# Reshaping an antibody interface against a cyanobacterial thioredoxin family protein

The target is a thioredoxin family protein from Cyanobacteriota: MENTTLIGRYAPDFELRGIDDSVHHLARYLEDLKLVGVVFMCNHCPYVGMYLERLKTIQATFQAQGFTLVGINSNDATQFPEDSFDQMKIFAAERQLNFPYLRDDTQDVARSFHAEKTPQVFLINHQSVICYGGGIDDDPQNGSTIPHRYLEDAILEILRGKAVSVTSGPAVGCSIKWRT

The starting antibody Fv, numbered sequentially along its heavy (H:) and light (L:) chains: VH: DVQLQESGPSLVKPSQTLSLTCSVTGDSKIFDLLSWIRKFPGNRLEYMGYVDDDDDQSYNPSLKSRISITRDTSKNQYYLDLNSVTTEDTATYYCANIFIGYWGQGTLVTVSA VL: DIVLTQSPATLSVTPGNSVSLSCRASQSIFNYLHWYQQKSHESPRLLIKYSNYLESGIPSRFRGRGRGTRFRLSINSVETEDFGMYFCQQSTNLYFTFGGGTKLEIK

Predicted starting complex, target first:
Amino acid sequence: MENTTLIGRYAPDFELRGIDDSVHHLARYLEDLKLVGVVFMCNHCPYVGMYLERLKTIQATFQAQGFTLVGINSNDATQFPEDSFDQMKIFAAERQLNFPYLRDDTQDVARSFHAEKTPQVFLINHQSVICYGGGIDDDPQNGSTIPHRYLEDAILEILRGKAVSVTSGPAVGCSIKWRT
Amino acid sequence: DVQLQESGPSLVKPSQTLSLTCSVTGDSKIFDLLSWIRKFPGNRLEYMGYVDDDDDQSYNPSLKSRISITRDTSKNQYYLDLNSVTTEDTATYYCANIFIGYWGQGTLVTVSA
Amino acid sequence: DIVLTQSPATLSVTPGNSVSLSCRASQSIFNYLHWYQQKSHESPRLLIKYSNYLESGIPSRFRGRGRGTRFRLSINSVETEDFGMYFCQQSTNLYFTFGGGTKLEIK
């Protein structure tokens, strides 16, 4: 059993190509923003599909306060061609994604974050410290009247200069598809 | 390779609990979900529900008051319990990982007095 | 619930001819549509995943297309081994549903 969270430690840096065909650097985001949410995700996972509108709402709600989500697809696109870079562009256009979506073709970024699931989110503050690692909420099918909003609560606390009260909510999702 | 095999009774009386086991052999690391699906006479398929690697479950709403899907990681086995069966529950029952297209052979269960 | 409607219910074809089977979803399911074949006394066999990705070991005469609400499975030059039931299945959420099936039979 490995610890999959790096709470309190400096986030691994990365440089990845996005669906806009430009290269995205975590360090550049942190120069300009108060908070970055790295979301490991993919095109085919039903959990990602069910959470996507909530993620888009979180992006829209907090973007003006110096926050952005950054999506990362790390799945093996040889075995799962539906997760290819070209399919990421189609997915983003069809679902009207409102945050960057990057390709981790080597899977090195997923390994360095100890990511296991899609969706799985890591919140990184202005000092490059991971403050949250886990799921979005405890209600993937969106049927509860009172869900535990792990991600949104952590974002609010950090943006208000408060300590994160729940630093790791369970990540419910599909396993990342590792290269064999 | 991975193989799935259903086992359990072929005949169950109305009002009893139908209990089936799915045994998984081979490399099961690629199973995010184990699902149960049934095929009625007349070739209609019905998704019944799943259990995942974290022991979370989700069930077809039409069955949710009667169904339980569980697993035993030490035996690499998955279980279906369907309570209070009627003749309308007569079907061939499959366990499957439908993401990757691995299905068991199926087991016919007849519910009859 | 996402309803998948397959048509026709039965399709009769002479071997060597080509056919197309239809699956329509009650709401957009993007490309989360999969095709299964089931012959008598066999388990369902996955043919195509995510609308148009042919599974390993499936003959290239099978081709899927579609996105959104309308999907088709084509079989170019039907062979005698292709007769049986064909089902579509969606995976947009964890509440998977199946179409009612199309029976492909010899004319």

Every structure and binding effect here is a computer prediction, not a measurement.

## CDR-L3 and the target helix at P46

Does L:S91E give the target a stronger partner than the parent sequence, the best design so far?

Prediction: No, a weaker one. L:S91 only grazes the target's P46 (target residues carry no prefix), and with glutamate there the complex has no reliable modelled pose. A longer, charged side chain may fit poorly beside a nonpolar proline, though no new contacts are available to confirm this.

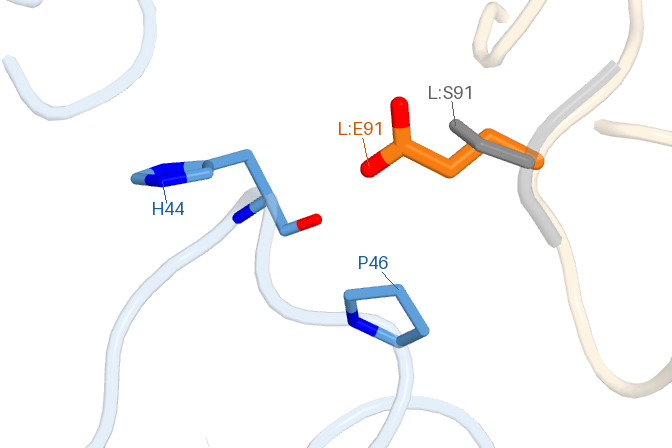
L:S91E, laid onto the parent's pose near target H44 and P46, with the old side chain in gray, the new one in orange and target residues in blue. Only one of the repeated predictions is pictured each time, with dashes for its possible hydrogen bonds; the text goes by what most predictions agree on, which may be fewer bonds.

Does L:L94W weaken or strengthen binding to the target?

Prediction: It weakens binding greatly. L:L94 nestles against P46, Y47 and M50, a largely hydrophobic patch on a target helix. Tryptophan is hydrophobic too, yet the mutant cannot be placed with confidence. Its broad, rigid ring is probably too much for a space that suits leucine.

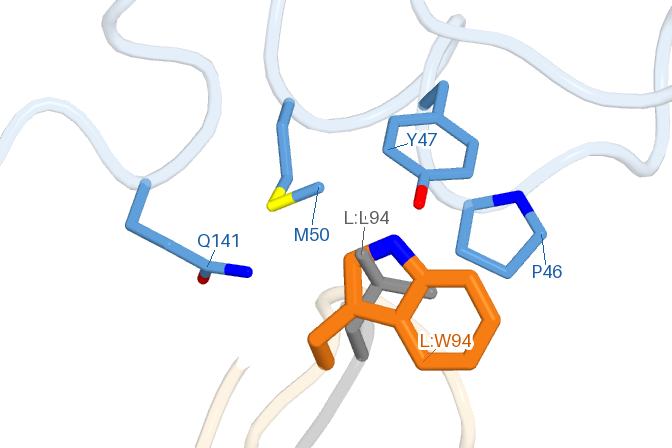
L:L94W beside target P46, Y47, M50 and Q141.

Could L:L94R cost the binder some of its grip on the target?

Prediction: Yes, the grip loosens sharply. Again, leucine's three contacts give way to an uncertain pose. Arginine is more flexible than tryptophan, but it is long and brings a charge to a greasy surface. Together, the two mutants suggest a preference for a compact, nonpolar side chain, so leucine stays.

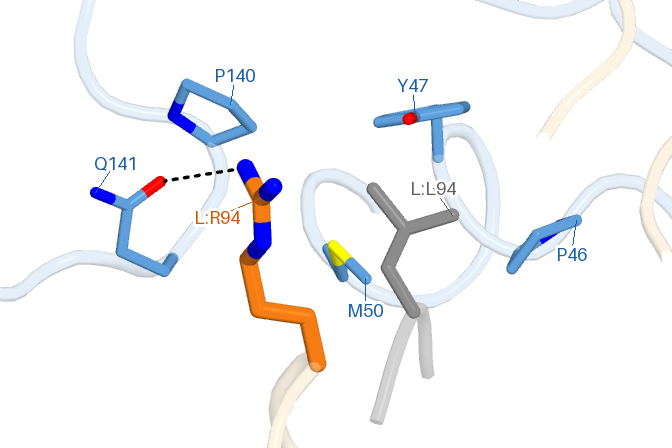
L:L94R with target P46, Y47, M50, P140 and Q141.

## The light chain beside E82

What is the verdict on L:Y50F: tighter, looser or the same binding?

Prediction: About the same. In CDR-L2, L:Y50 rests against the target's H44 and E82, and phenylalanine keeps both contacts. The hydroxyl appears to contribute little, and with nothing gained, the parent keeps its tyrosine.

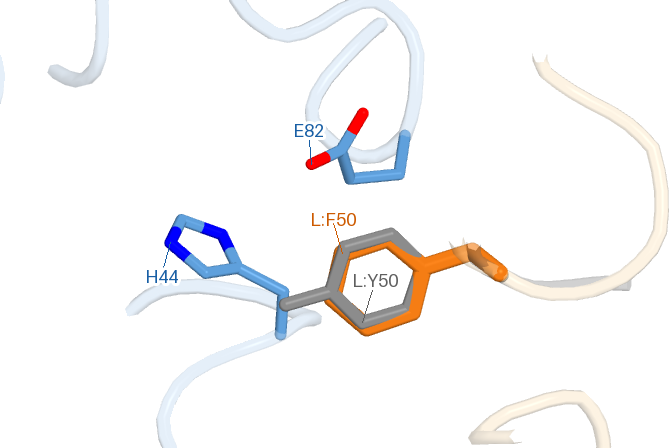
L:Y50F next to target H44 and E82.

Can L:K49N be regarded as beneficial for engaging the target?

Prediction: No, it is highly detrimental. L:K49 is a framework residue, but it forms a salt bridge with the target's E82. Asparagine is shorter and neutral, so it cannot reproduce that pairing, and no dependable pose emerges. Losing the bridge is the likely cause, a reminder that the interface extends beyond the CDRs.

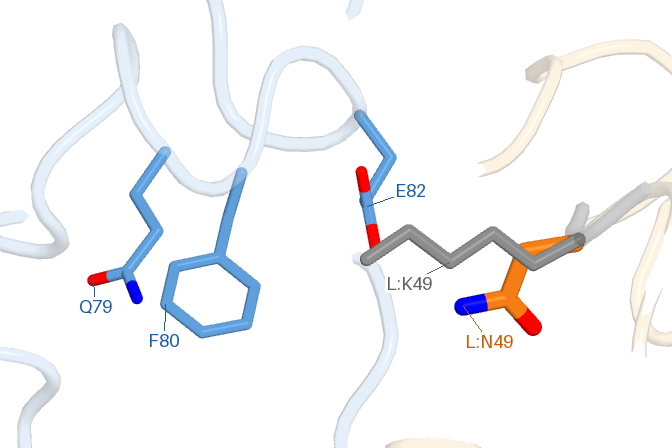
L:K49N near target Q79, F80 and E82.

## The loops facing F80, E94, Y47 and P81

What affinity change is expected for H:I100Y?

Prediction: An increase. In CDR-H3, H:I100 makes no lasting contact with the target, whereas tyrosine reaches F80 and K177. An aromatic ring can lie against both a phenyl ring and the hydrocarbon stem of a lysine, which plausibly explains the gain. Elsewhere, L:L94 picks up a contact with the target's Q141. This mutant becomes the parent sequence.

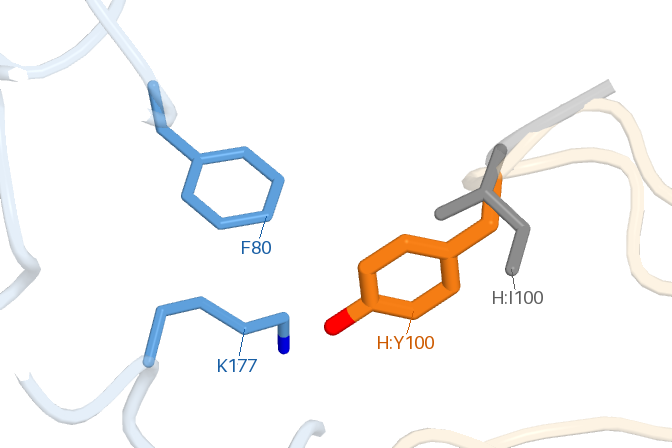
H:I100Y with target F80 and K177.

Would L:F30Y make a stronger partner for the target than the parent sequence?

Prediction: No, an equivalent one. L:F30, in CDR-L1, lies against the target's helical residues E94 and R95, and tyrosine does the same. Despite those charged neighbours, the added hydroxyl finds no hydrogen bond. Phenylalanine is retained.

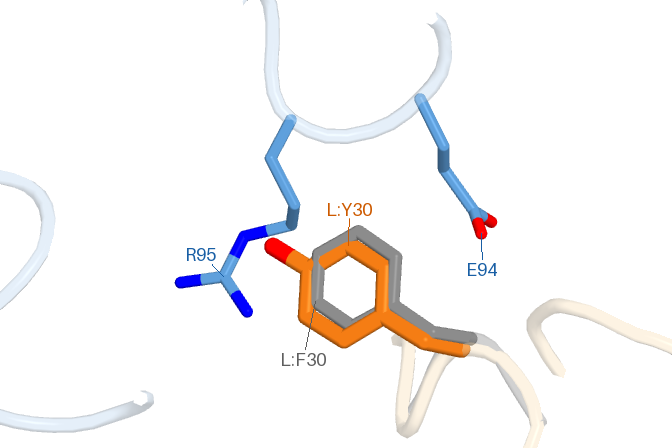
L:F30Y against target E94 and R95.

Is binding weakened or strengthened by H:D52Y?

Prediction: It is weakened, by a wide margin. H:D52, in CDR-H2, makes a hydrogen bond to the target's Y47. Tyrosine instead presses against Y47, V172 and G173 and forms hydrogen bonds to K117 and the G173 backbone, while H:D56 takes up a hydrogen bond to Y47.

That looks like a richer interface, but H:D54 loses its salt bridge to K117, and L:L94 loses touch with Q141. The bulky ring seems to disturb an arrangement worth more than the contacts it adds. Aspartate stays.

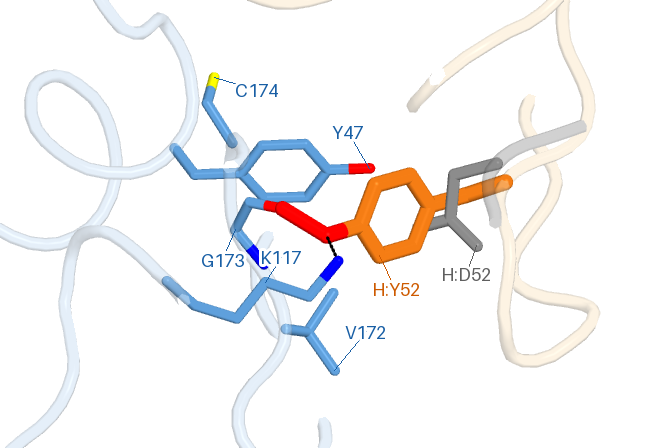
H:D52Y among target Y47, K117, V172, G173 and C174.

Might L:Y53F cost the binder some of its hold on the target?

Prediction: No, the hold tightens. L:Y53, in CDR-L2, sits against the target's P81, E82 and Q87 and makes a hydrogen bond to Q87. Phenylalanine gives up that bond but keeps all three packing contacts. A hydroxyl must shed water to enter an interface, and perhaps this hydrogen bond does not repay the cost. The replacement joins H:I100Y in the parent sequence.

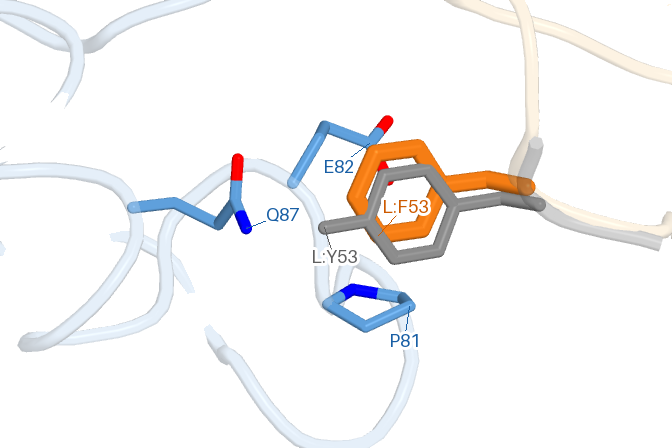
L:Y53F beside target P81, E82 and Q87.

## CDR-H2, CDR-H3 and CDR-L2

Tighter, looser or the same: how does H:D56R bind?

Prediction: Tighter. H:D56, in CDR-H2, merely brushes the target's V172, while arginine settles against it. No new salt bridge appears, so the benefit may come from arginine's long hydrocarbon stem meeting valine. Removing one negative charge from an aspartate-rich loop could also help. H:R56 is carried forward.

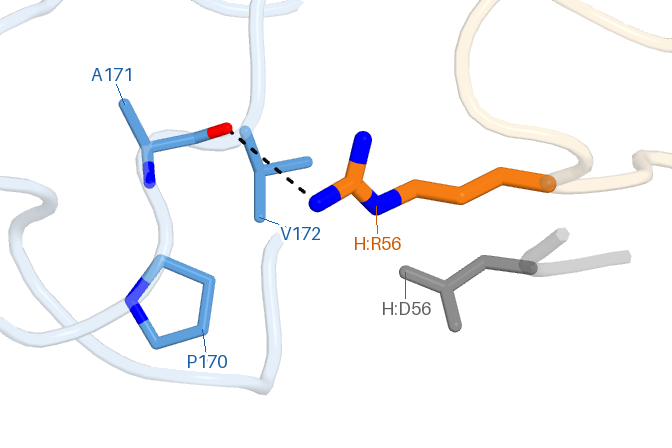
H:D56R near target P170, A171 and V172.

Does H:Q57T count as beneficial for engaging the target?

Prediction: No, it is inconsequential. Although it sits next to H:R56, neither glutamine nor threonine here holds a contact with the target. Swapping one polar side chain for another leaves the interface nothing obvious to gain, and the parent is unchanged.

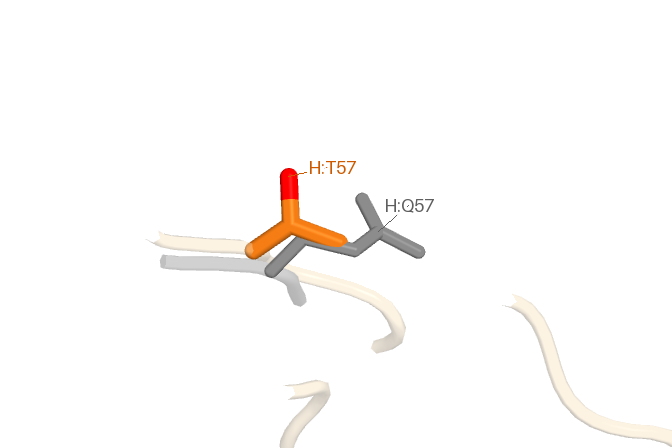
H:Q57T, with no target residue close enough to be drawn.

What change in affinity should we expect from H:F99V?

Prediction: A decrease. H:F99, in CDR-H3, lays its ring against the target's P46, a common and favorable pairing for proline. Valine loses that contact and only skims H44. It is still hydrophobic but apparently lacks the reach, so phenylalanine remains.

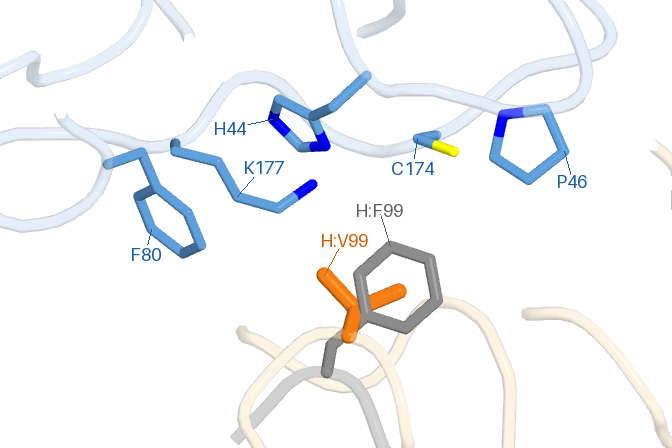
H:F99V with target H44, P46, F80, C174 and K177.

Does L:Y50S offer the target a stronger partner than the parent sequence?

Prediction: No, a roughly equivalent one. Tyrosine's packing against the target's H44 and E82 dwindles to a faint touch with serine. The contacts do not explain why this costs so little. Since phenylalanine is also tolerated, neither the ring nor its hydroxyl seems essential here. The parent keeps tyrosine.

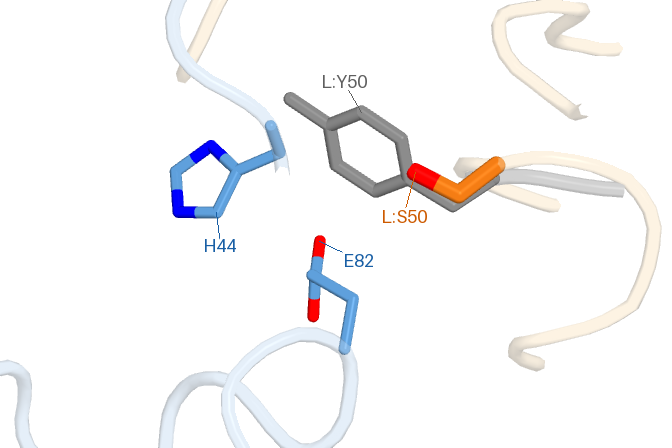
L:Y50S beside target H44 and E82.

Will H:D53S weaken or strengthen binding?

Prediction: Neither; it holds steady. H:D53, in CDR-H2, forms a salt bridge with the target's K117 and a hydrogen bond with S175. Serine makes only a hydrogen bond to K117. That bond, together with the neighbouring H:D54 as another partner for the lysine, may cushion the loss. The replacement is not adopted.

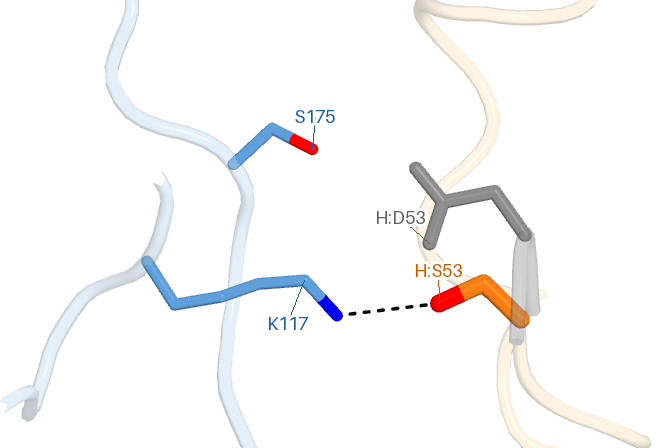
H:D53S with target K117 and S175.

Could L:F53W loosen the binder's grip on the target?

Prediction: Yes, severely. L:F53 contacts the target's P81, E82 and Q87, whereas tryptophan keeps P81 and Q87 but loses E82. The larger ring probably cannot lie in the same way. Of the three aromatics tried here, the smallest fares best, and it stays.

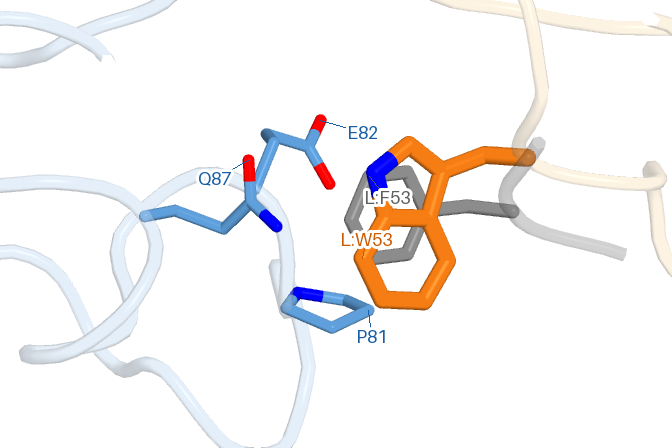
L:F53W next to target P81, E82 and Q87.

## The full interface

The best design combines H:I100Y, L:Y53F and H:D56R. It is predicted to bind far better than the starting antibody, with moderate confidence in the modelled interface.

Its sequence is: VH: DVQLQESGPSLVKPSQTLSLTCSVTGDSKIFDLLSWIRKFPGNRLEYMGYVDDDDRQSYNPSLKSRISITRDTSKNQYYLDLNSVTTEDTATYYCANIFYGYWGQGTLVTVSA VL: DIVLTQSPATLSVTPGNSVSLSCRASQSIFNYLHWYQQKSHESPRLLIKYSNFLESGIPSRFRGRGRGTRFRLSINSVETEDFGMYFCQQSTNLYFTFGGGTKLEIK

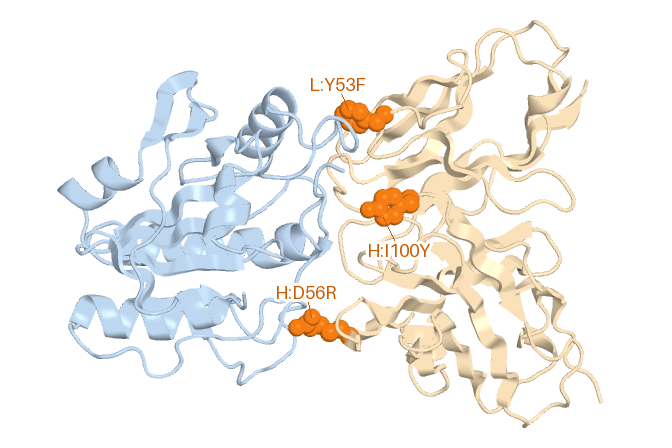
The whole final complex, with the target in pale blue, the binder in pale orange and the side chains that differ from the start as orange spheres.

## What this target wants from a binder

The predictions favor well-fitted nonpolar side chains on the target's P46, Y47 and M50 patch: leucine at L:94 and a phenylalanine ring at H:99. They also favor tyrosine at H:100 to reach F80, phenylalanine at L:53 against P81, E82 and Q87, and arginine at H:56 alongside V172.

Among polar contacts, they favor keeping lysine at L:49 for the target's E82 and a small aspartate at H:52 for Y47, with H:D54 paired to K117. The final model also has salt bridges from H:D32 to K177 and from L:R67 to E94, though neither position was varied. L:30, L:50, H:53 and H:57 tolerate the replacements tried without a predicted gain.

What the predictions disfavor is extra bulk at L:94, L:53 or H:52, new charge at L:91 or L:94, a shorter side chain at H:99, and loss of the positive charge at L:49.